# Minibinder variants against a staphylococcal pathogenicity island protein

The site on this Staphylococcus pathogenicity island protein posed a mixed chemical problem. A binder had to cover aromatic and aliphatic side chains exposed on a beta sheet while accommodating the acidic and polar groups around them. The starting design, an 89-residue minibinder, met that surface with its own strands and a loop. All structures and outcomes described here were predicted by computer, and none was measured.

Target sequence: MKKQKFKRLAIDLLQKIEGEGMIIEYIDNTIWFHHSHDNYKEGMASIYMFNNTHKDTEILARYEQAKKVIAGERLVCDE

Starting binder sequence: GVGPSPFKTKEEALAFMKDLLKKEYNAEVKSASVVAEPADGDPDAIIFRGVLYDEDGMAWAVQIRGRKVAVQESSSNEDEWYKVEDVLQ

Computed backbone of the complex, before any changes:
Amino acid sequence: MKKQKFKRLAIDLLQKIEGEGMIIEYIDNTIWFHHSHDNYKEGMASIYMFNNTHKDTEILARYEQAKKVIAGERLVCDE
Amino acid sequence: GVGPSPFKTKEEALAFMKDLLKKEYNAEVKSASVVAEPADGDPDAIIFRGVLYDEDGMAWAVQIRGRKVAVQESSSNEDEWYKVEDVLQ
Repeated sequence: MKKQKFKRLAIDLLQKIEGEGMIIEYIDNTIWFHHSHDNYKEGMASIYMFNNTHKDTEILARYEQAKKVIAGERLVCDE
Repeated sequence: GVGPSPFKTKEEALAFMKDLLKKEYNAEVKSASVVAEPADGDPDAIIFRGVLYDEDGMAWAVQIRGRKVAVQESSSNEDEWYKVEDVLQ
């Protein structure tokens, strides 16, 4: 994905976070989403978007997943 | 919470991440970016986060959270968890 478009996804996720226990980080062309919640086996779960190795369709699918977690519609590991 | 880190520097954390990836995944790290940040404002509870690339072009996200480690290969959608002491053996 073009770097500016990819960075806009990170900014959009950050703007949507309003609750506690959620973190967005941008490290080396990678978006890190972390959710702390008691229902995770280890108390935390992550969604990563690797712009260097993921196709755009994979990045967008993980971005949509992160939006649903932020909205409280699901957990990271829900099917 | 995150307990005390067994690592004091990004360099120590990176060496551990490389060792983990080699031992558990047979992956040789070619390049990496590692950051360190205090957890919950405690300077002794350092979290290390790494984006690592191996010689086969696979990407890895690794986090060291005290004595626990989460690893995800870029083709995976789940974290795999390790104890630091189990990797160092």

Each mutation was made in the binder, on the running best, and was carried forward only where stated.

1. E37Y replaced a first-strand glutamate that sat near the like charge of target E25. With this mutation, the modelled complex seemed just as tightly bound. The tyrosine packed against E25 and hydrogen-bonded to it, and binder S74 gained a backbone hydrogen bond to target R62. The original repulsion may have cost little.

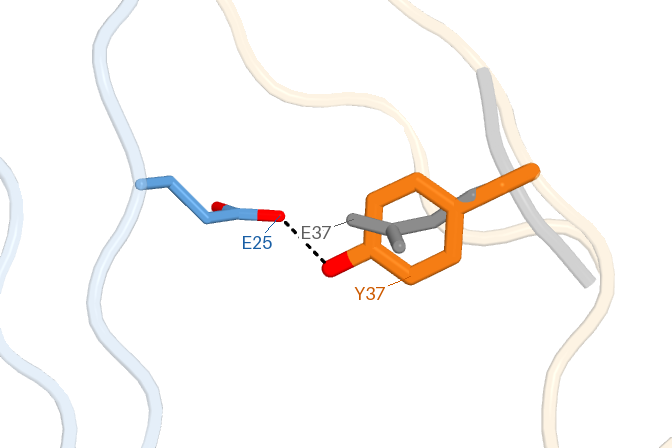
E37Y beside target E25, with the old side chain in gray, the new one in orange and the target in blue. Throughout, dashed lines are the polar contacts of just the one model drawn; the discussion ignores those that don't recur across predictions.

2. Y53H changed a second-strand tyrosine that lay against target N52 and hydrogen-bonded to it. The variant and the running best were predicted to bind about equally. Histidine still touched N52 but bonded to target D28 instead, perhaps an even trade. Binder V51 also reached D28, while binder Q63 lost contact with target W32.

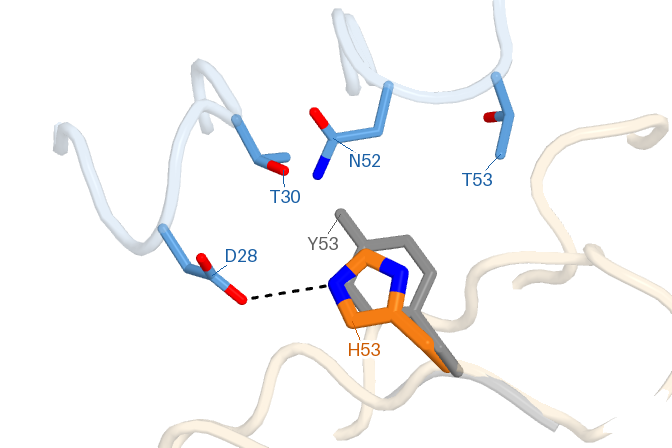
Y53H with target D28, T30, N52 and T53.

3. S74E altered a loop serine that touched target F50 and hydrogen-bonded to target T53 and, through the backbone, H54. The variant was no different from the running best in predicted binding. Glutamate kept these interactions, adding packing against T53 and a backbone bond to target R62. Contacts elsewhere shifted both ways and did not explain the tie.

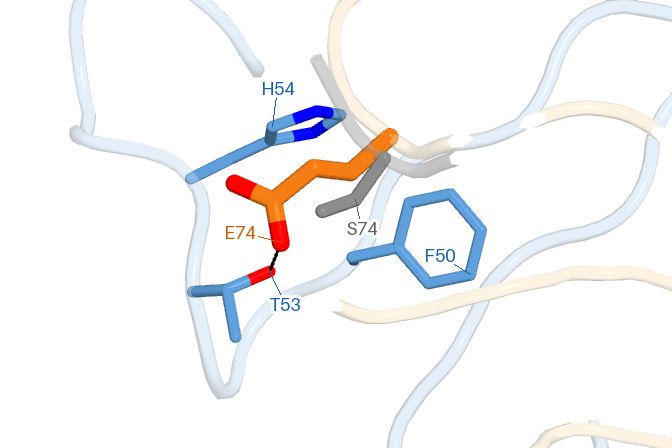
S74E with target F50, T53 and H54.

4. S33T added a methyl group to a first-strand serine that rested against target D28 and hydrogen-bonded to it. With threonine in place, the binder was predicted to hold the target more tightly, and this design became the running best. The contacts were unchanged. Threonine's preference for strands might have helped in this background, but nothing at the interface explained the gain.

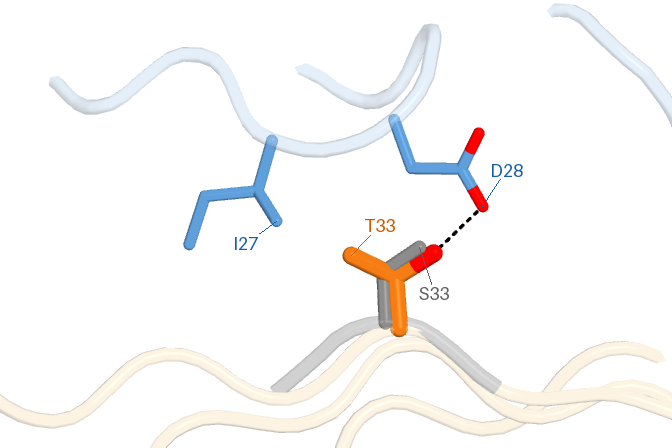
S33T with target I27 and D28.

5. V51L lengthened a second-strand valine nestled among target I27, T30 and W32. With leucine, the computed complex seemed as tightly bound as before. The side chain now met target D28, T30 and F50, and binder V35 lost touch with I27. The extra bulk apparently redistributed the packing without improving it.

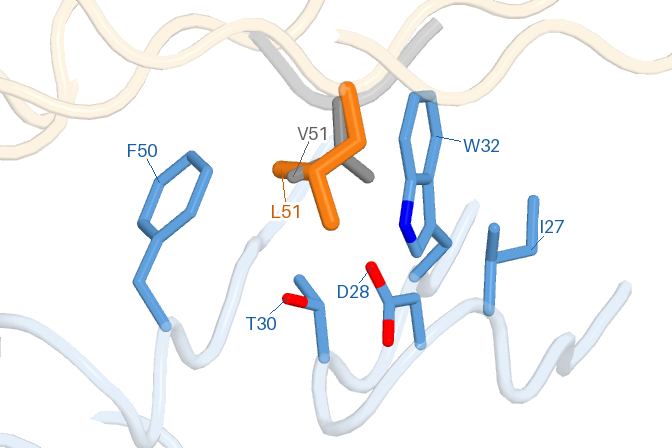
V51L among target I27, D28, T30, W32 and F50.

6. N77D put a negative charge on a loop residue that only grazed target R62. Against the running best, the variant was predicted to bind more weakly. Aspartate likewise only grazed R62 and formed no salt bridge. An unpaired carboxylate may have been unwelcome with target E58 in the vicinity, although the contacts did not establish a cause.

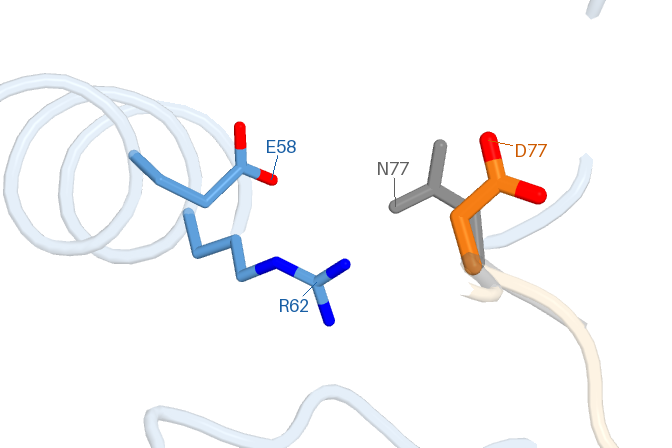
N77D with target E58 and R62.

7. R49K exchanged a second-strand arginine that lay across target E25, I27 and W32 and hydrogen-bonded to target H34. The variant was a stronger binder in the prediction and became the running best. Lysine kept the packing, gave up the H34 bond and formed a salt bridge with E25, while binder V51 traded target T30 for D28. The smaller cation may have paired more comfortably with E25, though arginine had also made that bridge in the starting design.

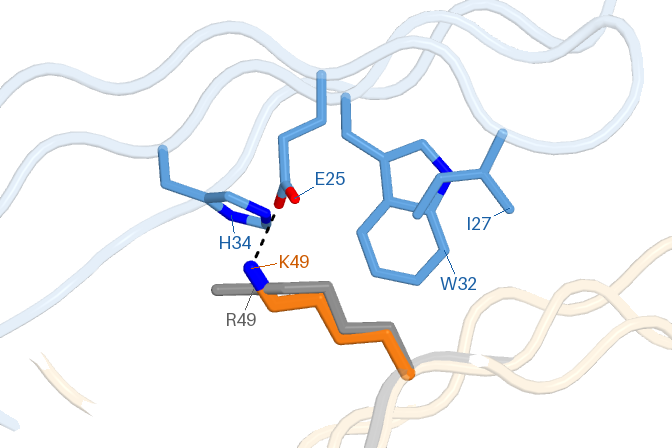
R49K with target E25, I27, W32 and H34.

8. N77T placed threonine at the loop asparagine on the fringe of target R62. After this change, the binder was expected to hold the target as before. Threonine made only glancing contact with target S46 and R62. Tolerance of a neutral replacement suggested that aspartate's penalty came from its charge more than from the loss of asparagine.

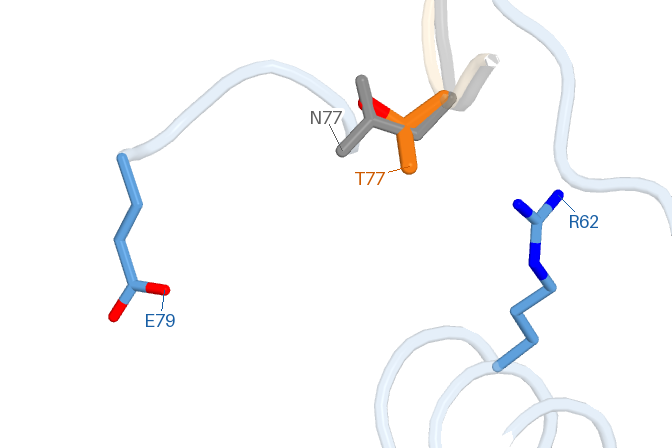
N77T with target R62 and E79.

9. S75E replaced a loop serine that scarcely reached target R62. With glutamate there, the modelled complex seemed no more or less tightly bound. The new residue brushed target H54 and R62, and binder S74 lost its hydrogen bond to target T53. The carboxylate probably stayed in solvent, where it mattered little.

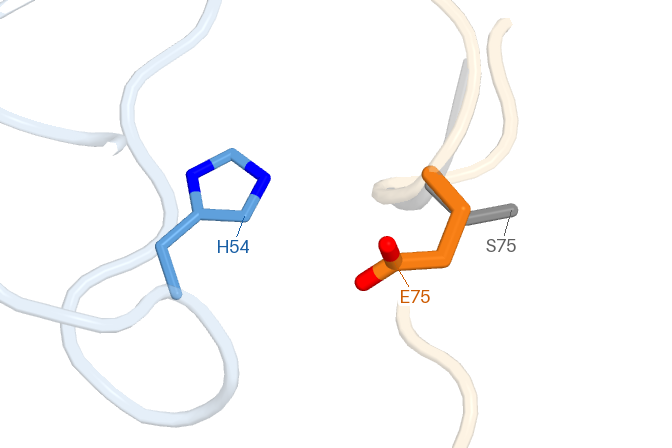
S75E with target H54.

10. E73S removed a fourth-strand glutamate that had no persistent contact with the target. Compared with the running best, the variant was predicted to bind more tightly, and it was carried forward. Serine only skimmed target F50. Binder Q72 gained a hydrogen bond to the backbone of target S46, while binder Q63 and S74 lost theirs to target S46 and T53, respectively. Removing charge or bulk may have let the neighbours settle, but these mixed changes gave no clear explanation.

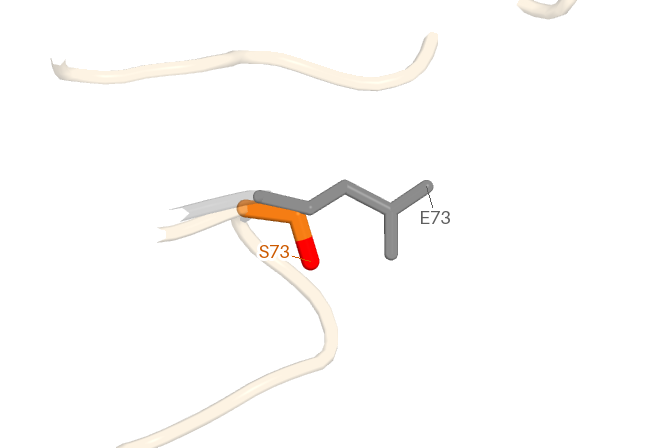
E73S, with no target residue near enough to be drawn.

11. T33S restored serine where the first-strand threonine touched and hydrogen-bonded to target D28. The variant was indistinguishable from the running best in computed binding, so threonine stayed. Serine made the same contacts. The methyl group's earlier advantage was therefore not general, and may have depended on the background before R49K/E73S.

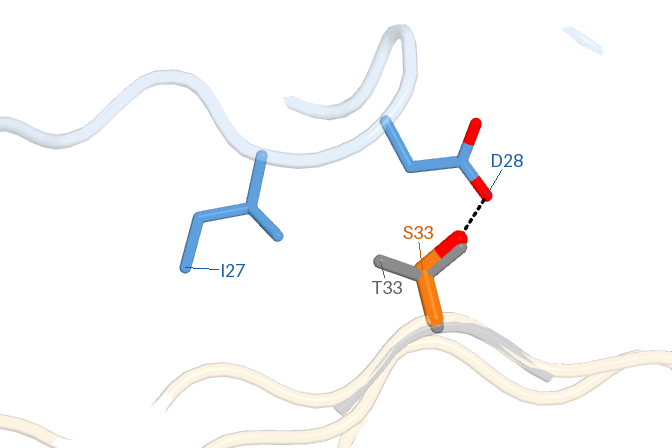
T33S with target I27 and D28.

12. K68S shortened a fourth-strand lysine that formed a salt bridge with target E42. With serine installed, the binder was predicted to grip the target much as before. The position lost all steady contact, which suggested that the bridge had contributed little, as is common for ion pairs exposed to water.

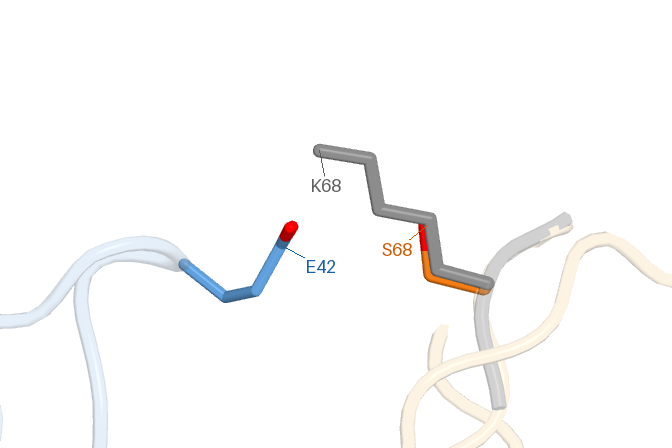
K68S with target E42.

13. G50A added a methyl group to a second-strand glycine at the margin of target W32. With alanine, the modelled complex seemed equally tight. Contact with W32 remained marginal. Binder V51 regained target T30 and binder Q72 lost its bond to the target S46 backbone, changes that may have offset each other.

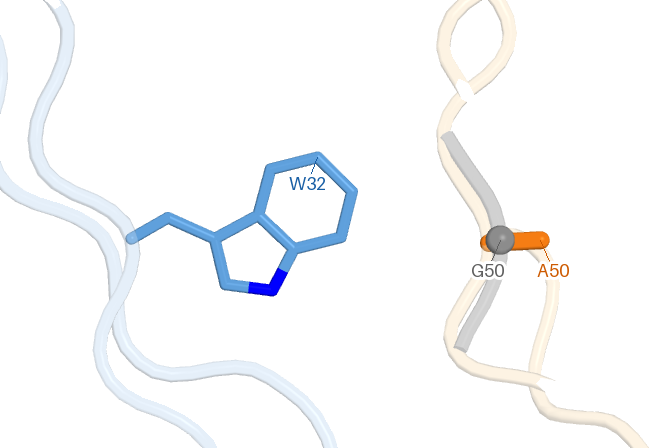
G50A with target W32.

14. W60Y swapped a third-strand tryptophan that hardly touched target F50 for a smaller aromatic. Variant and running best came out alike in predicted affinity. Tyrosine was just as peripheral, and binder A59 lost its packing against target T53. Ring size here seemed to matter little to the interface.

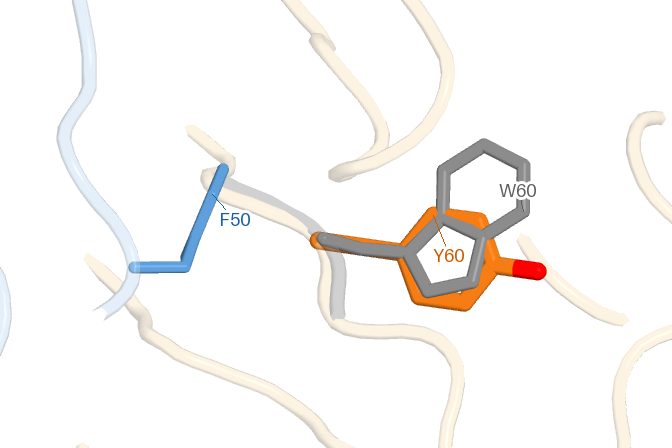
W60Y with target F50.

15. V62I enlarged a third-strand valine in faint contact with target W32. The variant matched the running best in expected binding. Isoleucine engaged W32 no further, and binder Q72 lost its hydrogen bond to target R62. Since binder A61 and Q63 faced the target, the side chain between them probably pointed away.

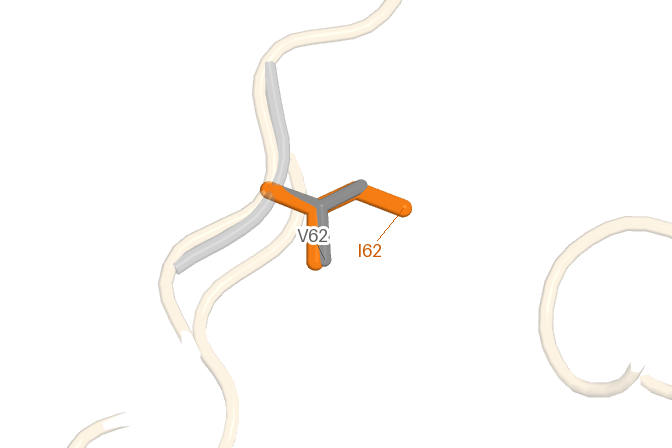
V62I, with no target residue within drawing distance.

16. E78K reversed the charge of a loop glutamate with no stable partner on the target. Once lysine was in place, the binder was predicted to bind as before. It merely brushed target C77, so the position was probably too peripheral for either charge to count.

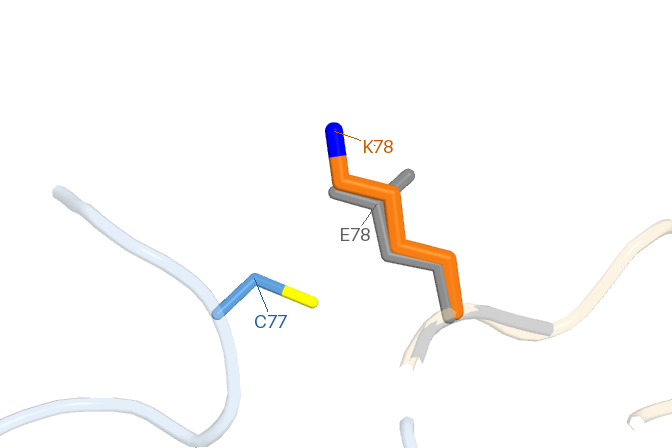
E78K with target C77.

The best design overall was design 10, carrying S33T/R49K/E73S. It was predicted to bind far better than the start, and its interface was modelled with confidence.

Final binder sequence: GVGPSPFKTKEEALAFMKDLLKKEYNAEVKSATVVAEPADGDPDAIIFKGVLYDEDGMAWAVQIRGRKVAVQSSSSNEDEWYKVEDVLQ

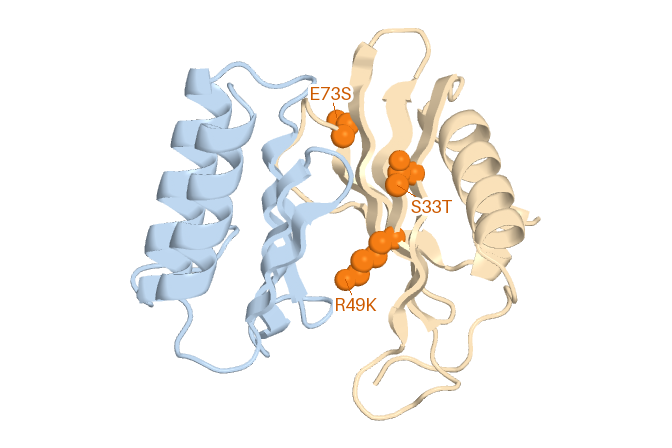
The final complex, with the target in pale blue, the binder in pale orange and the S33T/R49K/E73S side chains as orange spheres.

The predictions favored a binder with a compact hydrophobic centre, in which V35, V51, A59 and A61 covered target I27, W32, Y48 and F50. Around it, binder Y53, Q63, Q72, S74, S76 and D79 supplied hydrogen bonds, while binder R65 and W81 covered target M44. Most of these positions were never varied, so their importance was inferred from contacts alone.

The modelled preferences in the binder were lysine at 49 facing target E25, serine over glutamate at 73, and a small hydroxyl side chain at 33 beside target D28, where threonine was at least as good as serine. The one mutation to avoid was aspartate at 77, where neutral polar residues fared better. Extra bulk at 51 and additional contacts at 37 or 74 brought no predicted gain.